# Designing an antibody against a putative pterin-4-alpha-carbinolamine dehydratase from Photobacterium

Target: MTSLDKLKCEACHSGSPKLSDDVLAEYMEALPEWQVINPNGVNRITRTFKFSNYKQAWEFSNKVSQLAEEEFHHPTLVLEWGKVTVTWWTHDIKGIHLNDVICAKNTEKLFLS

Starting Fv, with heavy and light chains each numbered sequentially: VH: EVKLLESGPGLVQPSQTLSLTCTVSGFSDTYYIVSWVRQPPGKGLEWIAAILFNGITEYNSALKSRLSINRDTSKSQVFLKMNSLQTEDTAIYFCTRSKLELFPEYWGPGTMVTVSS VL: DIQMTQSPPSLSASLGDKVTITCQASQDIYYYIAWYQQKPGKAPRQLIRYISRLLLGTPSRFSGSGSGRDFSFSISNVASEDIASYYCLQIYDLATFGAGTKLEIK

Computed backbone of the complex, before any changes:
Amino acid sequence: MTSLDKLKCEACHSGSPKLSDDVLAEYMEALPEWQVINPNGVNRITRTFKFSNYKQAWEFSNKVSQLAEEEFHHPTLVLEWGKVTVTWWTHDIKGIHLNDVICAKNTEKLFLS
Amino acid sequence: EVKLLESGPGLVQPSQTLSLTCTVSGFSDTYYIVSWVRQPPGKGLEWIAAILFNGITEYNSALKSRLSINRDTSKSQVFLKMNSLQTEDTAIYFCTRSKLELFPEYWGPGTMVTVSS
Amino acid sequence: DIQMTQSPPSLSASLGDKVTITCQASQDIYYYIAWYQQKPGKAPRQLIRYISRLLLGTPSRFSGSGSGRDFSFSISNVASEDIASYYCLQIYDLATFGAGTKLEIK
Repeated sequence: MTSLDKLKCEACHSGSPKLSDDVLAEYMEALPEWQVINPNGVNRITRTFKFSNYKQAWEFSNKVSQLAEEEFHHPTLVLEWGKVTVTWWTHDIKGIHLNDVICAKNTEKLFLS
Repeated sequence: EVKLLESGPGLVQPSQTLSLTCTVSGFSDTYYIVSWVRQPPGKGLEWIAAILFNGITEYNSALKSRLSINRDTSKSQVFLKMNSLQTEDTAIYFCTRSKLELFPEYWGPGTMVTVSS
Repeated sequence: DIQMTQSPPSLSASLGDKVTITCQASQDIYYYIAWYQQKPGKAPRQLIRYISRLLLGTPSRFSGSGSGRDFSFSISNVASEDIASYYCLQIYDLATFGAGTKLEIK
């Protein structure tokens, strides 16, 4: 197990710290299969997970939804045949908080388990 | 720049307790992992302990009963304690830092600890 | 605990050779492996993480490959500055170094 799967998301509000581009780039080195995207000027971290069929993809999307409820921090999910795209960002700060990095790593651990 | 500096007693006697301090500078202490890695003379590297930025600790299973690791974020210091020292605990002890994984990314110069009567 | 079986324990190479070091994990560690270089009297330095990702400043003649339990590290065109000990490290569950490989130039 990596250290990230032992972390918990913290409460977040509009004044919570947004990761700067330099700090985000450093954390993204620990998320080698995730990408930063910037739709409408808002940084987000995203990854597409691939599966053999819709049922496996659906089951994974449910696991990610359960993680989101446990952490009370929620991603964008796109469920398609054989793939799930998971995108983490923090609406209240219009960017990326450490919570998004934690949840991305926990999403990966769900996939590897 | 991130710097790590170990400090310790150098020479200790068997059955005593080792206390090591790692001072971390040049980066925020809030979001990083500190690990200790040791290397006996002429031998390989051995990971021994880590402390996460949320305070969770991890230990090498063979050494766990003798180890404790603590952090004082106000002083940017991490402390390693090892009880019941034996001569095979003689090693260079490195403090290391990483972001979100246990991969050591930054290393201190190491401090030599000799356990001898 | 996960064991990392690294081989060979030592290598002797000529300048310009290609050398390969292997590590076998006792279980699947996915991509949670890194490779370190340690020159005598110095702290180790990370060269490669996540199987094949070179850190900034790692010469392109270093490479890594593998999957699952079986991993390789290679140096093409070995240079005199490559004289060092090399270690694999897994971090899938806790952290475990391989025993190391000492590279000498003959």

All structures and outcomes here come from computation, not from measurement.

## 1. Heavy E101L/light Y31K

Does heavy E101L/light Y31K make the starting antibody a better binder? No, it is predicted to make a worse one. In the parent (the best design so far), heavy E101 in CDR-H3 forms a salt bridge with target K105, and light Y31 in CDR-L1 hydrogen-bonds to target E108. Leucine cannot pair with a charge, and lysine lacks tyrosine's flat packing surface. The mutant has no reliable modelled placement, so its contacts are unknown. Both changes are dropped.

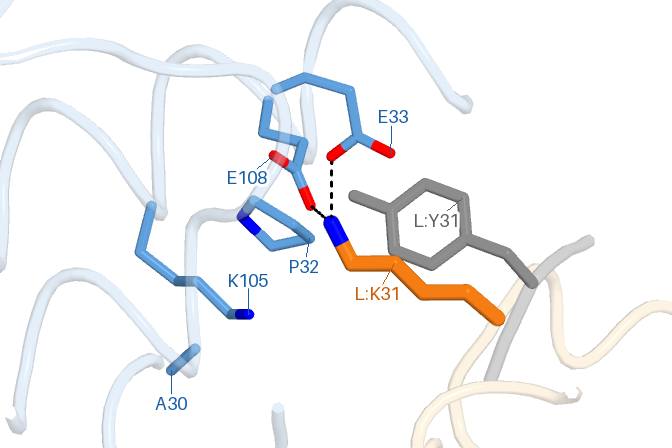
Light Y31K, old side chain gray and new orange, with target P32, E33, K105 and E108 in blue. Only one of the repeated predictions is pictured each time, with dashes for its possible hydrogen bonds; the text goes by what most predictions agree on, which may be fewer bonds.

## 2. Heavy L52Y/K99I

Could heavy L52Y/K99I give the antibody a tighter hold on the target? Yes, a tighter hold is predicted. In CDR-H2, heavy L52 touches target S3, whereas tyrosine lies against K6 and L7. In CDR-H3, isoleucine keeps heavy K99's contacts with target E26 and Y27 and adds A30. The lysine forms no salt bridge, so a nonpolar side chain plausibly suits this helix face better. Neither change can be credited alone, and both enter the parent.

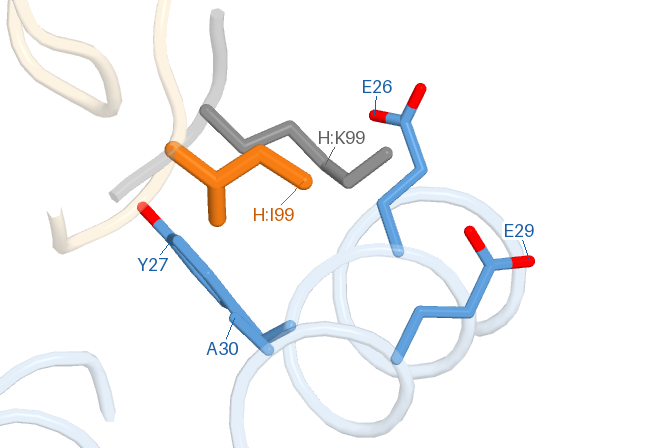
Heavy K99I with target E26, Y27, E29 and A30.

## 3. Heavy I56A/light Y92F

How does heavy I56A/light Y92F change affinity for the target? It probably raises it, according to the prediction. Alanine still touches target K6, and neighbouring heavy T57 gains a backbone hydrogen bond to that lysine, perhaps because there is more room. In CDR-L3, light Y92 has no persistent contact in the parent, while phenylalanine rests on target M1 and forms a backbone hydrogen bond with it. Both changes are carried forward.

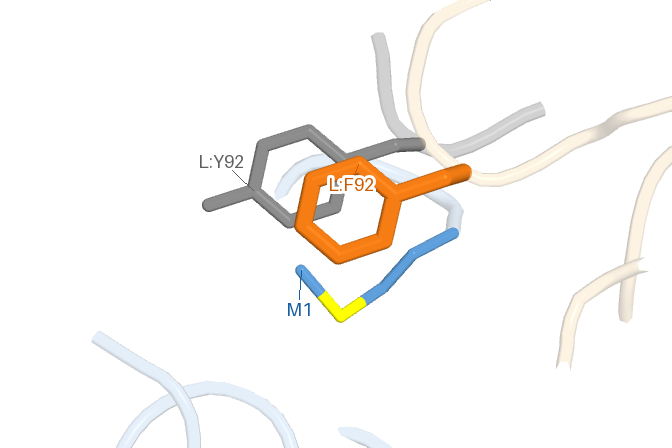
Light Y92F with target M1.

## 4. Light Y32K

Hypothetically, would light Y32K make this antibody worse at binding or better? Worse, the model predicts. This CDR-L1 tyrosine sits against target M1 and hydrogen-bonds to both K105 and E108. Lysine keeps only a link to E108, now a salt bridge. A hydroxyl can both donate and accept hydrogen bonds, so it likely suits these mixed charges better than a cation does. The parent keeps its tyrosine.

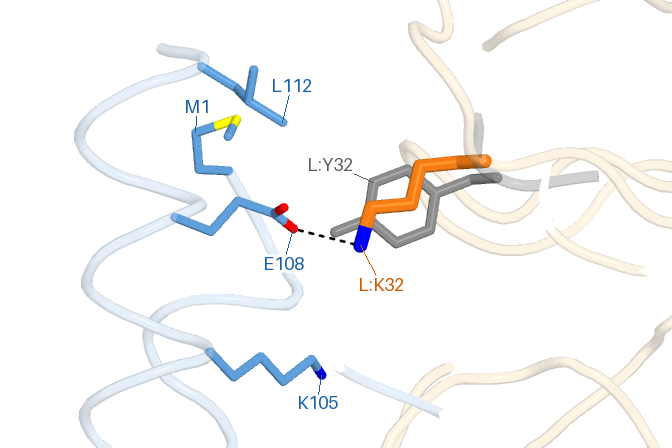
Light Y32K with target M1, K105, E108 and L112.

## 5. Light Y31R/Y50D

Does light Y31R/Y50D reduce binding to the target? Yes, predicted binding falls. Arginine turns light Y31's hydrogen bond with target E108 into a salt bridge, but brings positive charge close to target K105. In CDR-L2, light Y50 covers target A30 and P32 and hydrogen-bonds to the A30 backbone, whereas aspartate only grazes E29 and P32. Repulsion, lost packing or both may be responsible. Neither change is kept.

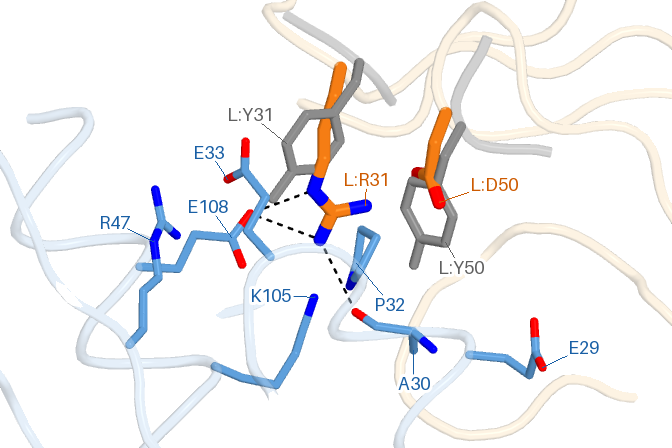
Light Y31R/Y50D with target E29, A30, P32, K105 and E108.

## 6. Heavy A56I/E101F

Does heavy A56I/E101F make a better binder? No, a far worse one is predicted. Heavy residue 56 touches target K6 either way. Heavy E101, however, hydrogen-bonds to target T2 and pairs with K105, and phenylalanine can do neither. Its ring lies against target L4, L7, V101 and K105, and the antibody shifts position. Losing the acid is a likely cost, though the changes are not tested separately. The parent stays.

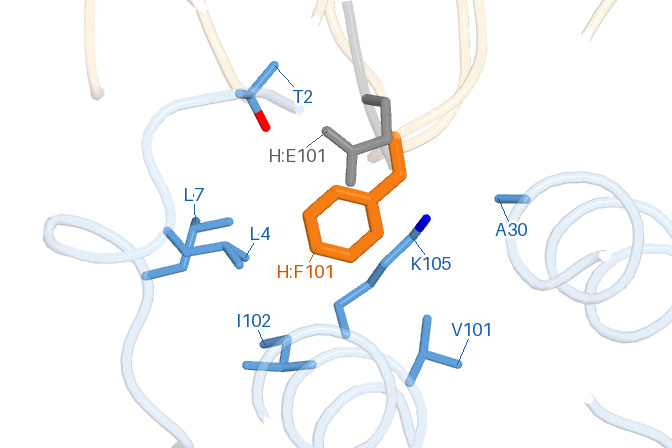
Heavy E101F with target T2, L4, L7, V101 and K105.

## 7. Light Y31W

Could light Y31W tighten the hold on the target? No, the modelled hold is looser. The tyrosine rests on target P32 and E33 and hydrogen-bonds to E108. Tryptophan lies against E33, E108 and L112 instead, without that bond, and neighbouring light Y32 loses its hydrogen bond to target K105. The larger ring may fit poorly enough to disturb its neighbour. The change is discarded.

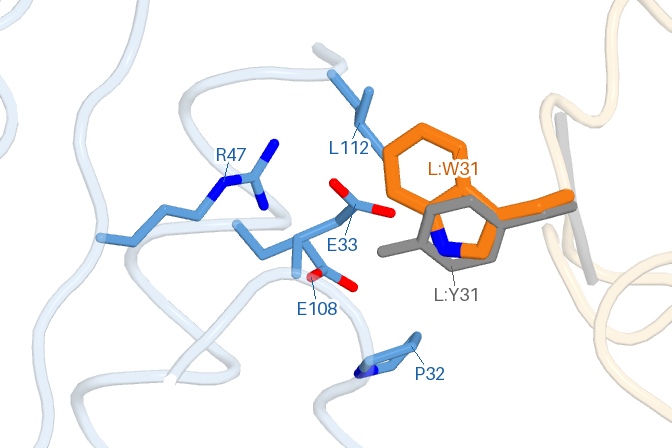
Light Y31W with target P32, E33, E108 and L112.

## 8. Heavy Y52S/light Y32L

How does heavy Y52S/light Y32L change affinity? It probably lowers it sharply, by the model's estimate. Heavy Y52 contacts target T2 and K6, while the short serine merely brushes L4. Leucine at light 32 reaches target L112 but cannot make the hydrogen bonds to K105 and E108. The antibody settles differently, plausibly because both chains lose an anchor at once. Both tyrosines stay in the parent.

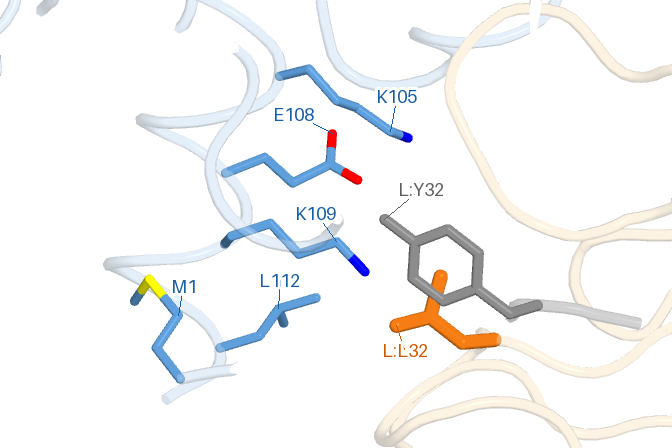
Light Y32L with target M1, K105, E108 and L112.

## 9. Heavy Y31M/F53P/light I91A

Hypothetically, would heavy Y31M/F53P/light I91A make binding worse or better? Better, in the prediction. In CDR-H1, methionine keeps the backbone hydrogen bond to target Y27 and trades contact with L19 for L98. Proline gives up most of heavy F53's packing on target L7, L98 and I102, and light A91 loses a backbone bond to target M1.

These local contacts do not explain the gain. It may come from small adjustments elsewhere, since heavy Y32 now meets target Y27, heavy L100 reaches target L7, and heavy E101 adds a salt bridge to target K109. All three changes join the parent.

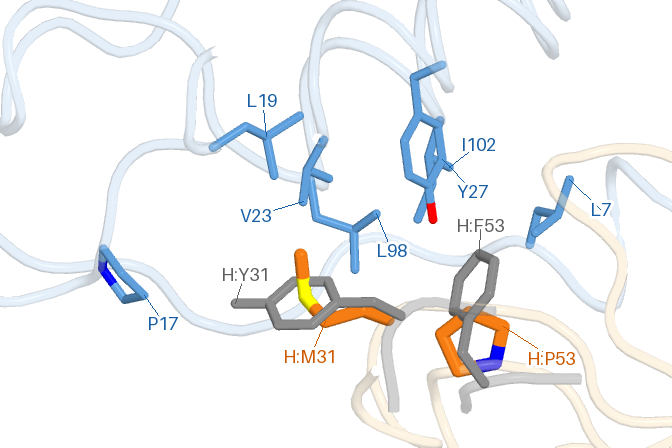
Heavy Y31M/F53P with target L7, L19, Y27, L98 and I102.

## 10. Heavy P53L/N54Y

Does heavy P53L/N54Y reduce binding? No, predicted binding holds about level. Leucine restores packing on target L98 and I102, and tyrosine spreads over K8, C9, E10 and I102. Meanwhile, heavy N54's hydrogen bond to the target K6 backbone disappears, as does heavy M31's contact with target L98. Gains and losses may cancel, and the parent is retained.

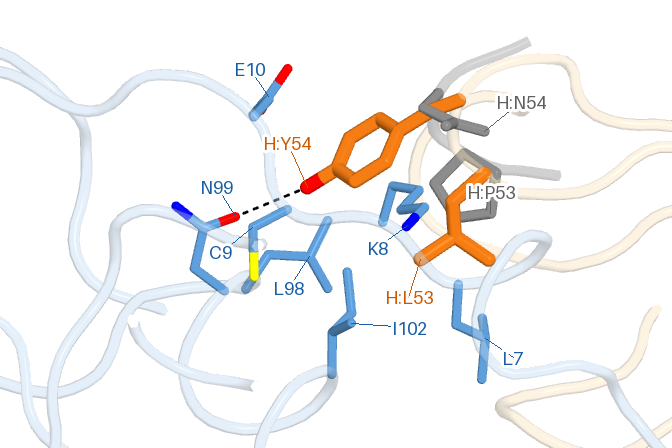
Heavy P53L/N54Y with target K8, C9, E10, L98 and I102.

## 11. Heavy Y52E

Does heavy Y52E make a better binder? No, the computed result is a worse one. Tyrosine lies against target K6 and L7, but glutamate keeps only L7 and forms no salt bridge with the lysine. Heavy A56, T57 and E58 also lose their contacts with target K6. This suggests that the ring helps seat the loop in a way a complementary charge does not. The change is dropped.

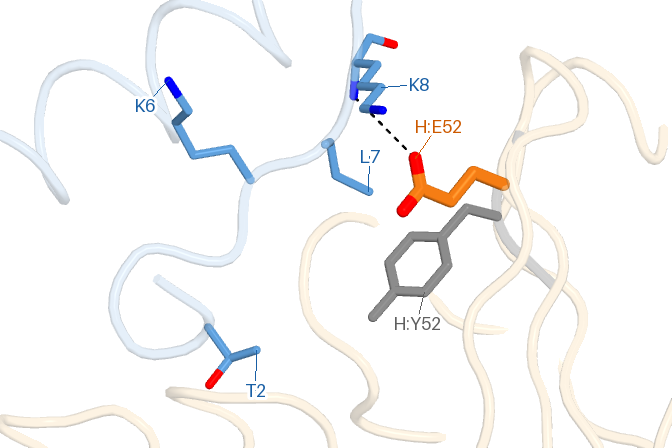
Heavy Y52E with target T2, K6, L7 and K8.

## 12. Heavy L100S/light R49I/Y50F

Could heavy L100S/light R49I/Y50F give a tighter hold? No, a much looser one is expected. Heavy L100 nestles among target L7, Y27, A30, L31 and K105, while serine reaches only Y27 and K105. Isoleucine removes the salt bridge from framework residue light R49 to target E29. Light F50 keeps the ring contacts but loses the hydrogen bond to target A30. Underfilling the hydrophobic site is a plausible cost, though it is not isolated. None of the changes is kept.

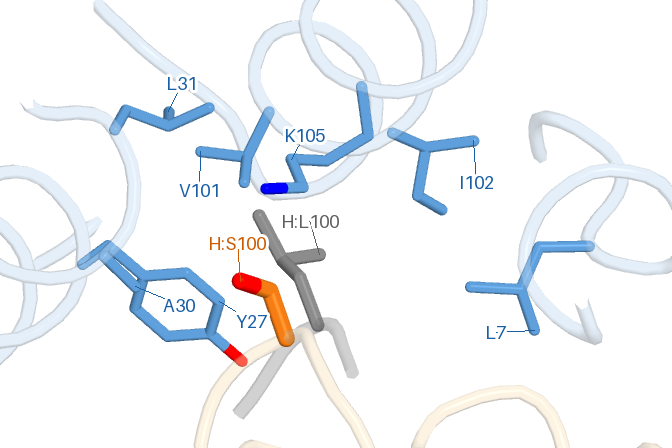
Heavy L100S with target L7, Y27, A30, L31 and K105.

## 13. Heavy E101D

How does heavy E101D change affinity? The prediction is that it probably raises it. Aspartate keeps glutamate's salt bridges to target K105 and K109, and neighbouring heavy L100 regains contact with target V101. The shorter acid may let CDR-H3 sit more snugly while preserving the charge pairing. This mutant becomes the parent.

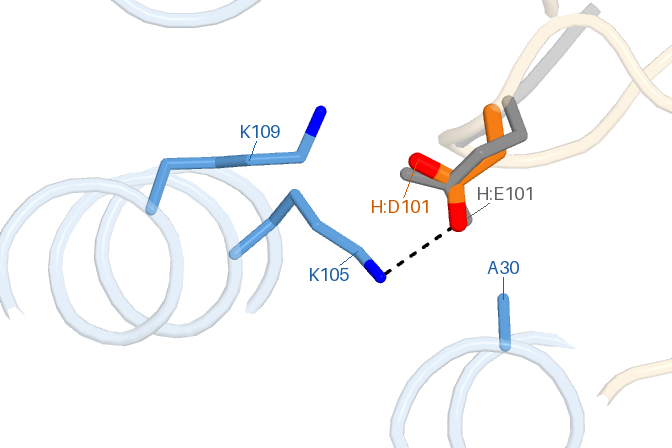
Heavy E101D with target A30, K105 and K109.

## 14. Heavy T30M/N54T/E58H

Hypothetically, would heavy T30M/N54T/E58H make binding worse or better? The model says worse. Heavy residue 30 only skims target L98 either way, and threonine loosens heavy N54's contact with target K8. Histidine removes a negative charge near target D5 and hydrogen-bonds to the K6 backbone. However, heavy T57 loses its own bond to target K6, and heavy D101 loses its salt bridge to target K109. These indirect losses may outweigh the gain, and the parent stays.

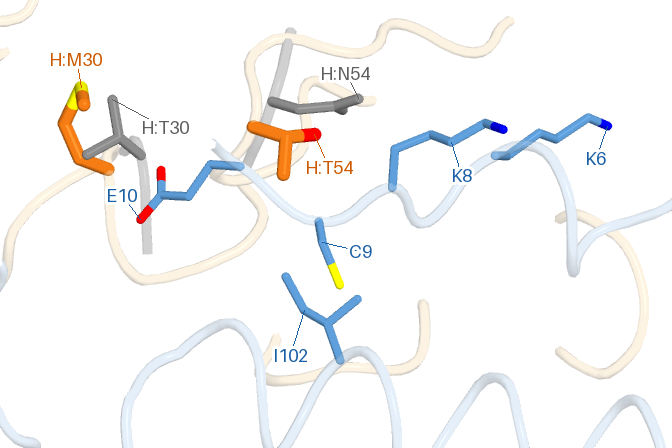
Heavy T30M/N54T with target K6, K8, C9, E10 and I102.

## 15. Light Y50F

Does light Y50F reduce binding? No, binding is predicted to stay about the same. Phenylalanine still covers target A30 and P32 and gives up the hydrogen bond to the A30 backbone. The hydroxyl therefore seems dispensable, which points away from this change as the main cause of mutant 12's decline. With no gain, the parent keeps tyrosine.

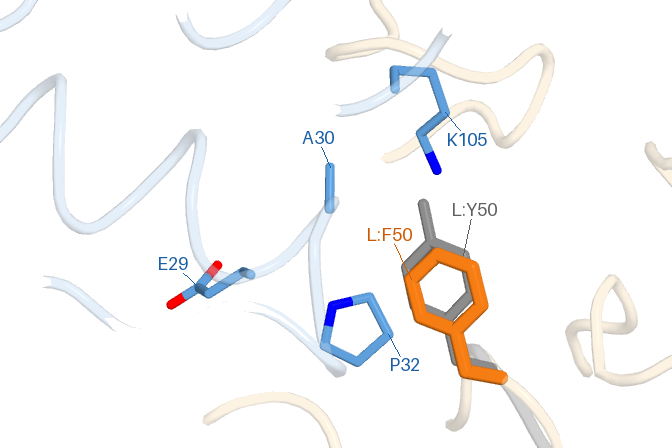
Light Y50F with target E29, A30, P32 and K105.

## 16. Heavy Y52F/R97T/L100Q

Does heavy Y52F/R97T/L100Q make a better binder? No, it is predicted to be far worse. In the parent, heavy Y52 lies against target K6 and L7, heavy R97 pairs with target E26, and heavy L100 fills the hydrophobic site around target Y27. The changes remove a hydroxyl, remove a charge and put a polar amide in place of leucine. No dependable bound structure emerges, so their effects cannot be separated. All are discarded.

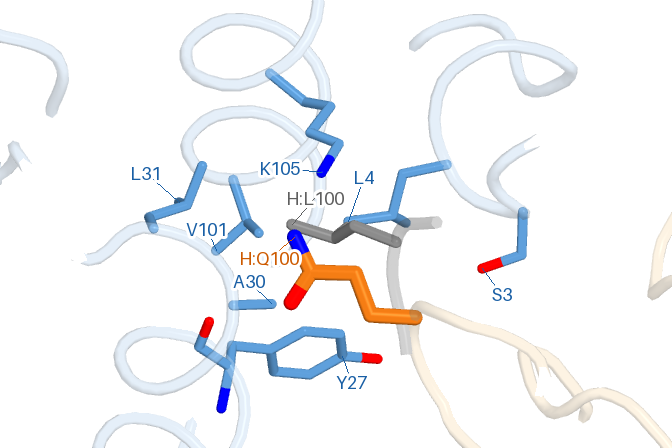
Heavy L100Q with target Y27, A30, L31, V101 and K105.

## 17. Heavy T57I/light Y30L/L94F

Could heavy T57I/light Y30L/L94F strengthen the hold? No, the computed hold is looser. Heavy I57 keeps the backbone bond to target K6, and light L30 keeps contact with target L112 while adding S113. Phenylalanine loses light L94's contact with target T2, and light Y32 slips off target L112. These modest differences leave the cause unclear. The parent is unchanged.

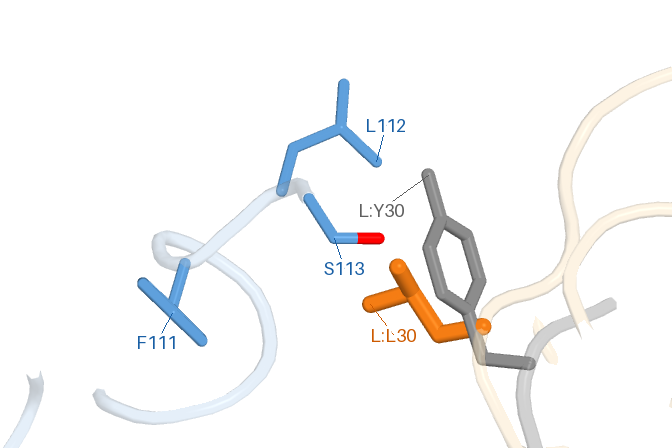
Light Y30L with target F111, L112 and S113.

## 18. Light Y31M

How does light Y31M change affinity? It probably leaves predicted affinity unchanged. Methionine touches target P32, E33 and E108, as tyrosine does, but without the hydrogen bond to E108. Since tryptophan fares worse here, fit appears to matter more than that bond or an aromatic ring. The parent is retained.

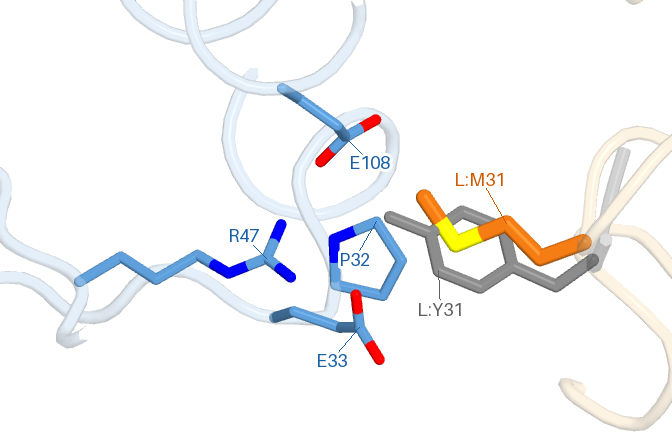
Light Y31M with target P32, E33, R47 and E108.

## What this target wants

The best design is mutant 13, which is predicted to bind far better than the start. It carries heavy Y31M/L52Y/F53P/I56A/K99I/E101D and light I91A/Y92F.

Final sequence: VH: EVKLLESGPGLVQPSQTLSLTCTVSGFSDTMYIVSWVRQPPGKGLEWIAAIYPNGATEYNSALKSRLSINRDTSKSQVFLKMNSLQTEDTAIYFCTRSILDLFPEYWGPGTMVTVSS VL: DIQMTQSPPSLSASLGDKVTITCQASQDIYYYIAWYQQKPGKAPRQLIRYISRLLLGTPSRFSGSGSGRDFSFSISNVASEDIASYYCLQAFDLATFGAGTKLEIK

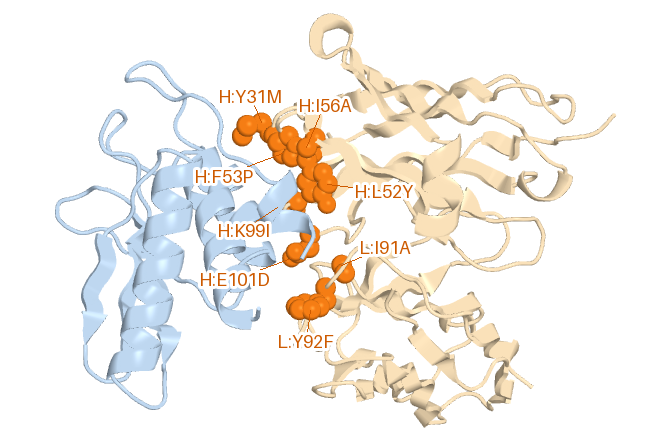
The final complex, target pale blue and binder pale orange, with side chains that differ from the start as orange spheres.

The predictions favor a nonpolar CDR-H3 centre next to an acid. Heavy I99 lies along target E26, Y27 and A30, and heavy L100 fills the site lined by target L7, Y27, L31 and V101. Heavy 101 pairs with target K105 and K109, and aspartate does better there than glutamate. Heavy R97 adds a salt bridge to target E26.

Around this centre, they favor tyrosine at heavy 52, against target K6 and L7, and at light 32, beside target E108. Light 50 accepts tyrosine or phenylalanine over target A30 and P32, and light 31 accepts tyrosine or methionine. Heavy A56 and light F92 belong to the best design, though their benefit is seen only together.

The predictions argue against heavy Y52E, light Y32K and light Y31W, each unfavorable on its own. They also discourage polar residues at heavy 100, nonpolar residues at heavy 101 and positive charge at light 31, although that evidence comes only from mutants with several changes.